The target is an HTH lysR-type domain-containing protein from Microvirga.

Target sequence: MNLPDWTTLRIFLAAIECGSVTRASEKCGIAVSAAAKRIQDLETELGVQLLTRGARGVTPTAAGELLARHARTMFAFGARLGEDLRAVNGFKGSAHHDRFFSA

Starting minibinder sequence: SEDPNETEEERIERLKREALREARKFFREMLEFFGLSEGLSEEEKRIVERIEKKALEAFEKIFDAANKAGIDIESLLVLFIIALEALSIAMN

Folding the sequences together gives this model.
């Protein structure tokens, strides 16, 4: 078993929020081909389609909606815990993560 | 199953041990991803360790329940959702 990485989850969520892999890649600061490959590899590893492409852009499948709901919850918890610890320990926090999740 | 010497019960226990090992890595990778693995006080380290322990306990309970309900515990998507749900329980 090899669970997917958190960076790929971040890109996946951004694609849903933007309705576009291209805009998600811009938000995440990576090449569009790298973002597309990470999402495709995620779908291959999980054995299901997570995103559908159509005239209105990128939208999640039923499996994609389920995964996105759980992943959003975890990114919210992680960001909040990071802020709490940053206030105590003087960490600056992850500015890119804060911008990404503070939408 | 292609292992002729492994009982079904033994196979499930092996899969569960492997899943728990990977879930622990996934939980620790989450901490690193969010910048929560450095500069912690001893009290904060104990809090993080307690969250991990609770998450692994929840993972095992959900895994066992899913298997009993006939859900495919060999599906990576299923295991991924179980891991995410276990973390949600541990952090609530």
């Amino acid at each position: 078993m090899n669970l997917p990485d958190w960076t790929t989850l971040r890109i996946f969520l951004a694609a849903i929020e933007c309705g576009s892999v291209t805009r998600a890649s811009e938000k995440c600061g990576i090449a569009v081909s790298a973002a597309a490959k990470r999402i495709q590899d995620l779908e291959t590893e999980l054995g299901v389609q997570l995103l559908t492409r159509g005239a209105r852009g990128v939208t999640p499948t039923a499996a994609g909606e389920l995964l996105a709901r759980h992943a959003r919850t975890m990114f919210a918890f992680g960001a909040r815990l990071g802020e709490d610890l940053r206030a105590v320990n003087g960490f600056k926090g992850s500015a890119h993560h804060d911008r990404f999740f503070s939408a | 199953s292609e292992d002729p010497n492994e009982t079904e019960e033994e196979r499930i226990e092996r899969l569960k041990r492997e899943a728990l090992r990977e879930a622990r890595k996934f939980f620790r990778e989450m901490l690193e991803f969010f910048g929560l693995s450095e500069g912690l006080s001893e009290e904060e380290k104990r809090i993080v360790e307690r969250i991990e322990k609770k998450a692994l306990e929840a993972f095992e309970k959900i895994f066992d329940a899913a298997n009993k309900a006939g859900i495919d515990i060999e599906s990576l998507l299923v295991l991924f959702i179980i891991a995410l749900e276990a973390l949600s329980i541990a952090m609530n």

All structures and binding effects described here are model predictions, not experimental findings.

The first design made three mutations in the starting binder: F to V at position 26, L to T at position 40 and I to W at position 81. Modelling suggested far poorer binding, so the start remained the reference, the best design so far on which each new one was built. Originally, F26 in the binder's first helix lay against target L3 and W6, loop residue L40 grazed target L85, and I81 in the third helix met target L66, L67 and H70. The variant could not be placed reliably, and no single mutation could be blamed.

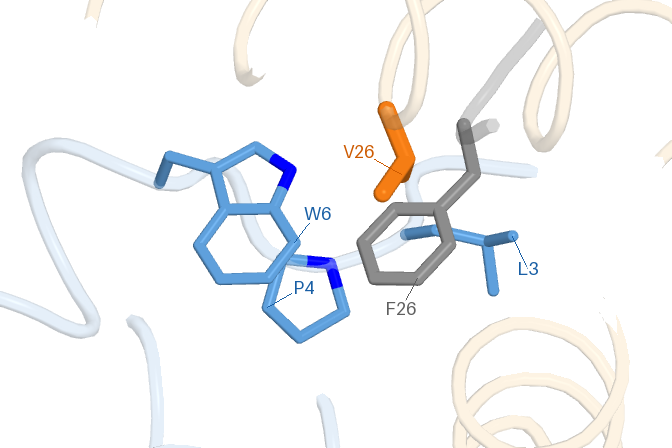
F to V at position 26 near target L3, P4 and W6, with the old side chain gray, the new one orange and target residues blue. Each close-up shows one of several predicted models, with close polar atoms joined by dashes; some don't hold up in repeat predictions, and the text doesn't count them.

Next came I to L at position 51, in the second helix. All told, this design was predicted to bind about as well as the reference, and it was not kept. Isoleucine had no steady target contact, and the similarly sized leucine only brushed target L81.

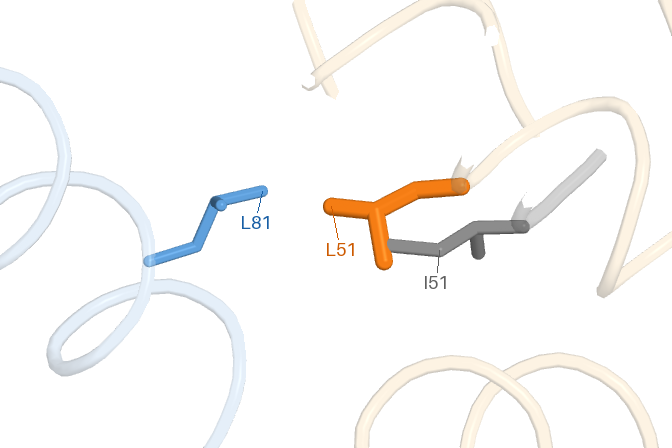
I to L at position 51, beside target L81.

With E to Q at position 38, the binder was expected to bind much as before. Removing this loop residue's charge took it from no lasting contact to a glancing one with target F91. The reference stayed.

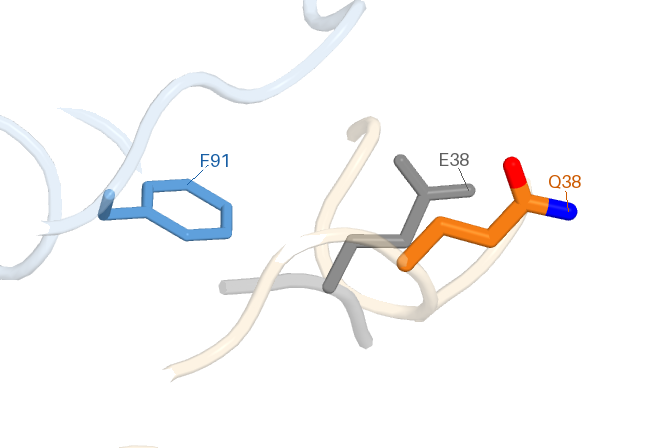
E to Q at position 38, beside target F91.

Another design combined E to Y at position 22, L to F at position 36 and M to L at position 91; predicted binding was preserved. In the first helix, Y22 extended a contact with target M1 to N2 and L3 and hydrogen-bonded to the M1 backbone. The binder's loop residue F36 added target G82 to L81 and L85, while its third-helix L91 added target L81 to F77. These extra contacts brought no clear benefit, and the mutations were dropped.

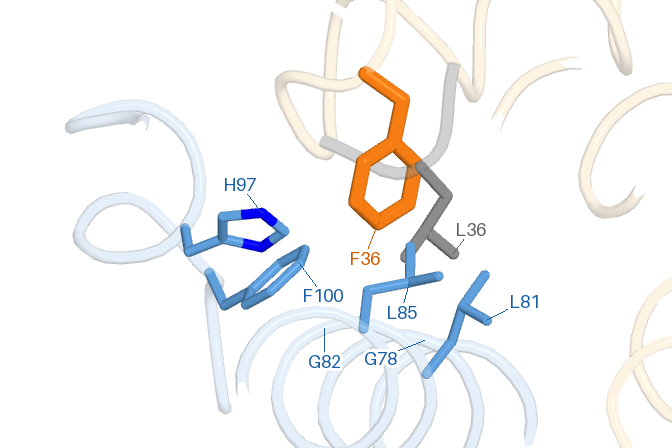
L to F at position 36, with target residues including L81, G82 and L85.

Changing E to D at position 29, G to R at position 35 and E to N at position 44 made a far looser binder in the model, leaving the reference in place. Binder E29 had skimmed target W6, G35 had no steady contact, and E44 in the second helix had rested on target L85 and hydrogen-bonded to N89. Shortening E44 or replacing a flexible loop glycine might have hurt, but there was no dependable pose to tell.

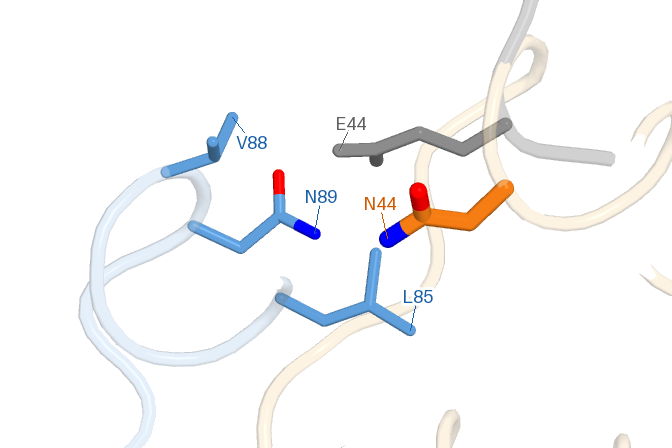
E to N at position 44, with the variant laid onto the earlier design's pose near target L85, V88 and N89.

Modelling F to L at position 34 suggested far better binding, and this design became the reference. At the end of the first helix, leucine kept phenylalanine's contacts with target W6 and G78 but gave up F75. Elsewhere, binder I51 reached target L81, binder L84 reached target A71, and binder S88 hydrogen-bonded to the backbone of target M74. Binder F26 and F33 lost target W6 and T7, respectively. The smaller side chain may have let the helices settle differently in this sequence, though these trades did not clearly explain so large a gain.

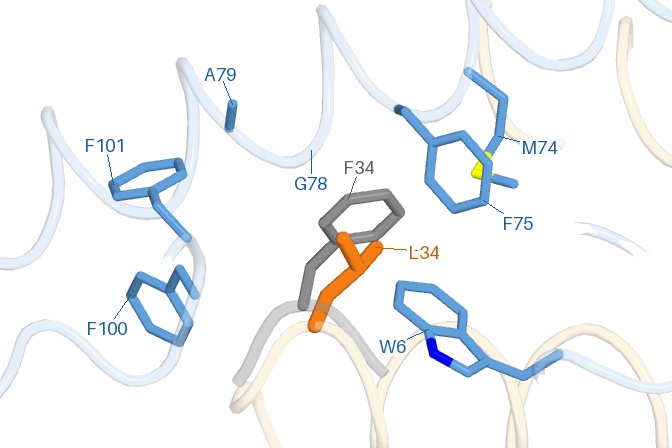
F to L at position 34, with target residues including W6, F75 and G78.

The next mutation was L to S at position 84, in the third helix. Overall, the design was predicted to bind more strongly, and it took over as the reference. Leucine had sat against target H70, A71 and M74. Serine let go of A71, kept the others and hydrogen-bonded to H70, suggesting that a small hydroxyl group suited the polar histidine ring. The pose also shifted: binder F26 regained target W6 and reached M74, while other contacts disappeared, including the hydrogen bond from binder S88.

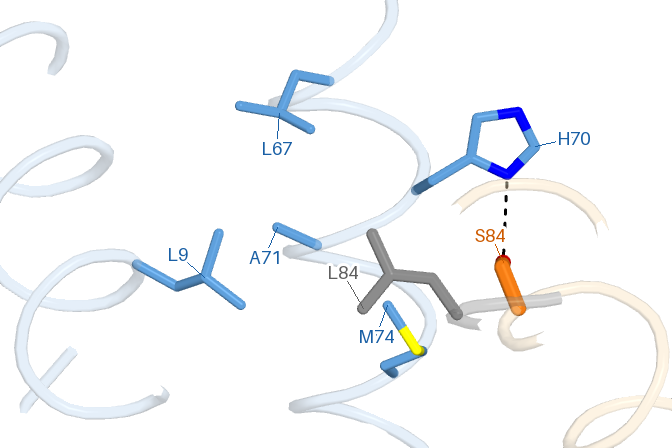
L to S at position 84, with target residues including H70, A71 and M74.

With L to A at position 76, predicted binding stayed about the same, and so did the reference. This third-helix leucine had touched target M1, N2, L3, E45 and L46, whereas alanine reached only L46. A side chain with many neighbors could apparently contribute little.

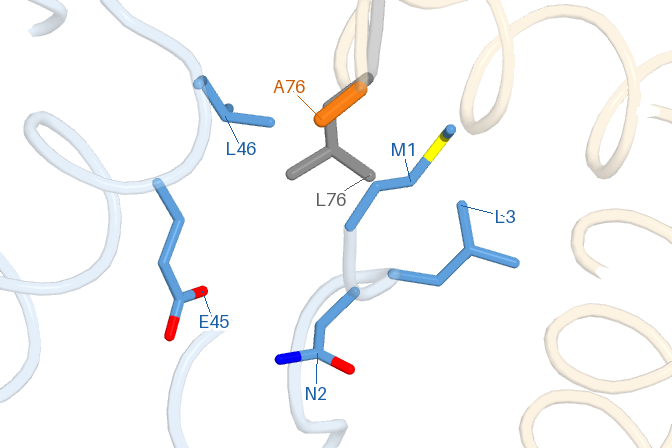
L to A at position 76, near target M1, N2, L3, E45 and L46.

For E to P at position 85, computed binding was diminished, and the mutation was discarded. Glutamate had only grazed target H70, and proline made no steady contact. The likelier cost lay within the binder's third helix, since proline lacks the backbone NH needed for helical hydrogen bonding.

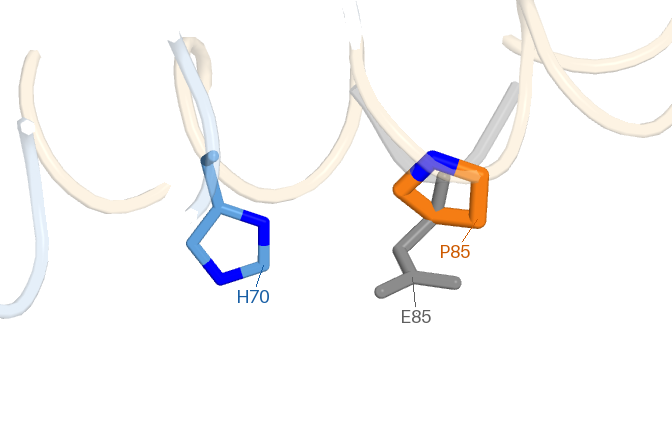
E to P at position 85, beside target H70.

Mutating F to V at position 33 was predicted to make a looser binder than the reference. From the first helix, the aromatic ring had spanned target W6, T7, R10 and F75, while valine scarcely reached W6. It was probably too short to cover this patch, and phenylalanine was retained.

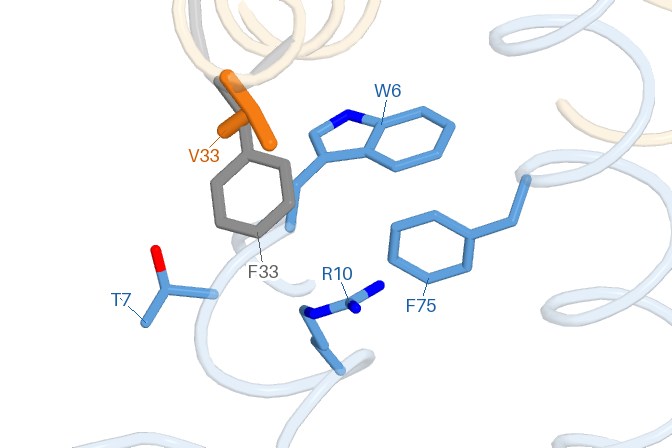
F to V at position 33, near target W6, T7, R10 and F75.

Modelling M to K at position 30, E to H at position 44 and E to D at position 74 suggested far poorer binding, and none was kept. Binder H44 preserved the hydrogen bond to target N89, and loop residue D74 lost only a faint touch on target M1. Binder K30 still met target W6 and added F101, but neighboring F33 lost its hold on target W6, T7 and R10. A charge in place of methionine may have disturbed this aromatic cluster, although that mutation was not tested alone. A new salt bridge from binder E38 to target R86 did not rescue the design.

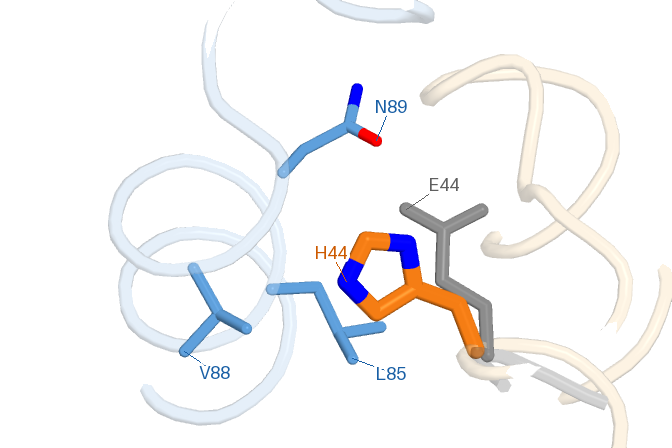
E to H at position 44, near target L85, V88 and N89.

One design changed the third helix with F to L at position 80, S to L at position 84 and M to D at position 91. All told, it was predicted to bind far more weakly and was set aside. Binder F80 had nestled among target P4, L9, L67, H70, A71 and M74, whereas leucine met only P4, L46 and L67. Position 84 lost its hydrogen bond to target H70. Binder D91 formed a salt bridge with target R80 but lost target L81. That charge pair seemingly could not offset the combined losses.

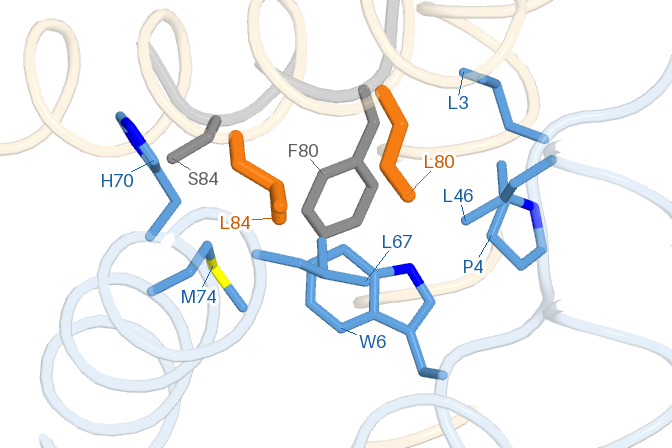
F to L at position 80 and S to L at position 84, with target residues including P4, L67, H70 and M74.

With L to F at position 76, the binder was expected to bind worse, so leucine stayed. The ring gained target P4 and L42 and left M1, which binder L15 and A19 picked up. The contacts did not explain the decline, though the tolerance for alanine suggested that extra bulk was more troublesome here than lost packing.

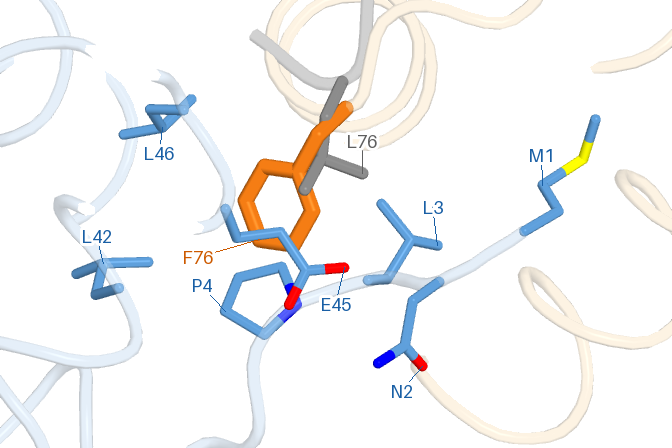
L to F at position 76, with target residues including P4, L42, E45 and L46.

The following design carried F to A at position 26; predicted binding was reduced, and the reference held. Phenylalanine had contacted target L3, P4, W6, L9 and M74, with a backbone hydrogen bond to W6. Alanine kept only L3, and binder L76 also slipped away from target L3, E45 and L46. The ring probably both filled a hydrophobic patch and helped position the binder.

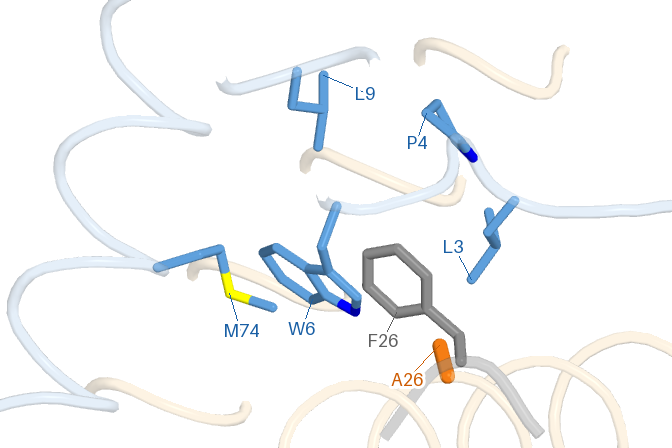
F to A at position 26, near target L3, P4, W6, L9 and M74.

Together, K to F at position 25, I to V at position 47 and A to Y at position 83 gave a far looser predicted binder, which was not carried forward. Position 25 lost a light touch on target N2, position 47 still met target L85, and position 83 went from grazing target M74 to pressing against it. Binder E44 lost its hydrogen bond to target N89. Tyrosine may have crowded a space suited to alanine, but the contacts did not single out a cause.

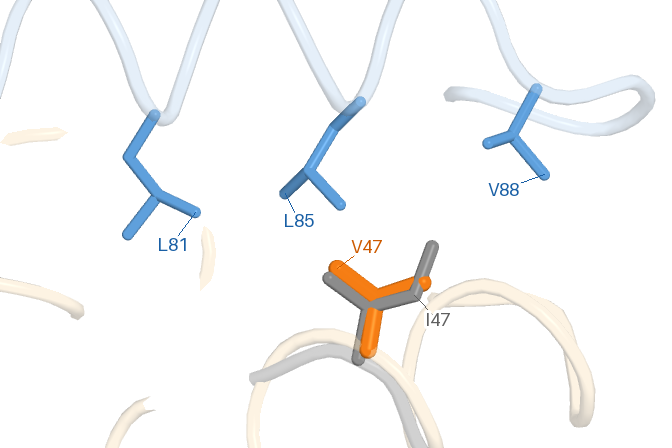
I to V at position 47, near target L81, L85 and V88.

Modelling F to E at position 33, S to W at position 84 and S to I at position 88 pointed to far poorer binding, and the reference was unchanged. No reliable pose emerged. A charge replaced the ring covering target W6 and F75, a bulky tryptophan replaced the serine bonded to target H70, and a branched side chain replaced the serine beside target F77. Any of these could have contributed.

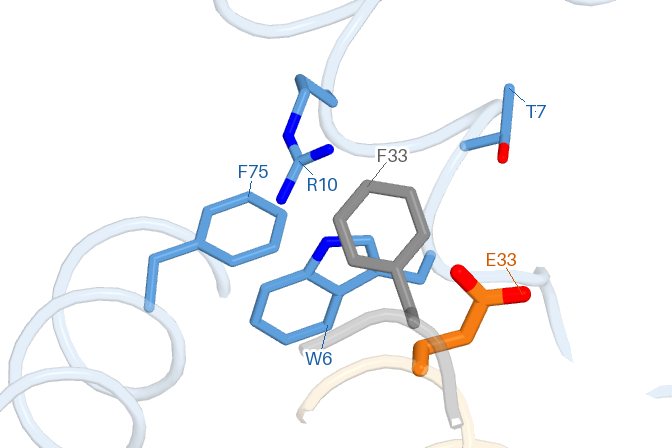
F to E at position 33, with target W6, T7, R10 and F75.

On balance, the design with L to E at position 76 was predicted to bind about the same, and it was not adopted. Glutamate lost target L3 and L46 and sat near the like-charged target E45, but it hydrogen-bonded to the backbone of target N2. As with alanine, the leucine's packing appeared dispensable.

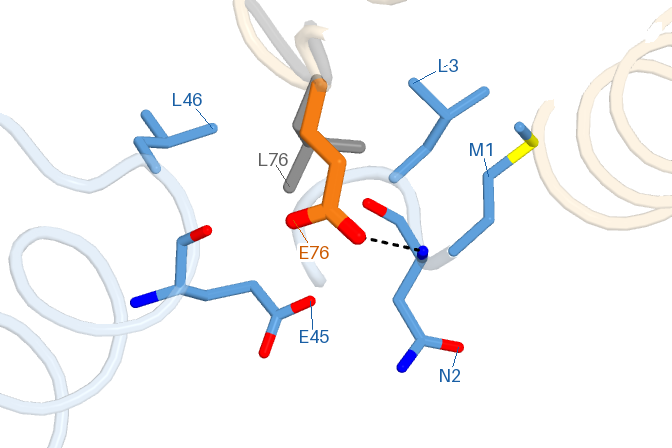
L to E at position 76, near target M1, N2, L3, E45 and L46.

With E to D at position 22, L to F at position 34 and V to L at position 48, the binder was predicted to bind better, and it became the reference. Position 22 still only skimmed target M1, N2 and L3. Binder L34 had by now been touching target G78 and F100, whereas the restored phenylalanine met W6, F75, G78 and A79. In the second helix, the longer L48 kept target L85 and added L81. Fuller hydrophobic packing was a plausible cause, but no mutation could be credited alone. Leucine had earlier been favored at position 34, so either that preference depended on the surrounding sequence or the other mutations outweighed it.

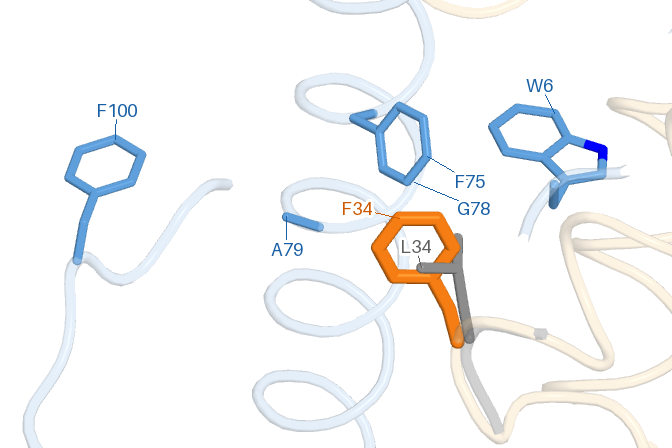
L to F at position 34, near target W6, F75, G78, A79 and F100.

That last design was the best overall, with a confidently modelled interface and far better predicted binding than the start. Its net mutations were E to D at position 22, V to L at position 48 and L to S at position 84.

Final sequence: SEDPNETEEERIERLKREALRDARKFFREMLEFFGLSEGLSEEEKRILERIEKKALEAFEKIFDAANKAGIDIESLLVLFIIASEALSIAMN

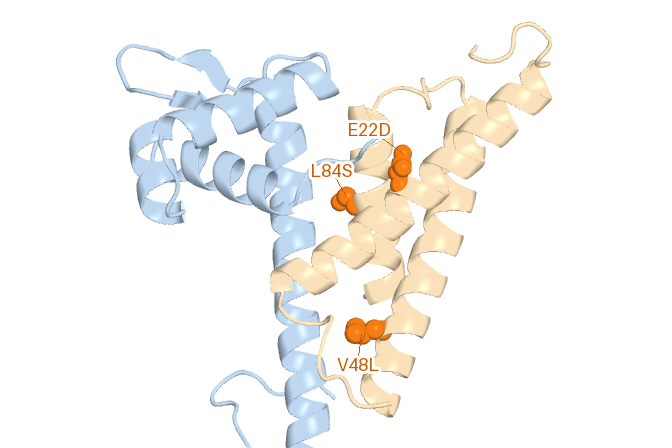
The final complex, with the target pale blue, the binder pale orange and side chains that differ from the start as orange spheres.

For this target, the predictions favored a broad hydrophobic face with a few well-placed polar groups. The clearest evidence supported large aromatic side chains at binder positions 26 and 33, around target W6, and a small hydrogen-bonding serine at position 84, against target H70. Evidence from combined mutations was less direct, but was consistent with keeping binder M30 on target W6, binder F80 among target P4, L9, L67 and M74, binder L48 on target L81 and L85, and binder E44 bonded to target N89. Position 34 carried leucine or phenylalanine in improved designs, while position 76 tolerated alanine or glutamate.

The predictions disfavored shrinking the rings at positions 26 and 33, putting proline into the helix at position 85 and enlarging position 76 to phenylalanine. Designs that included new charges at positions 30, 33 or 91, or large aromatics at positions 81, 83 or 84, also fared far worse, though always alongside other mutations. Added contacts alone were no guarantee of better predicted binding.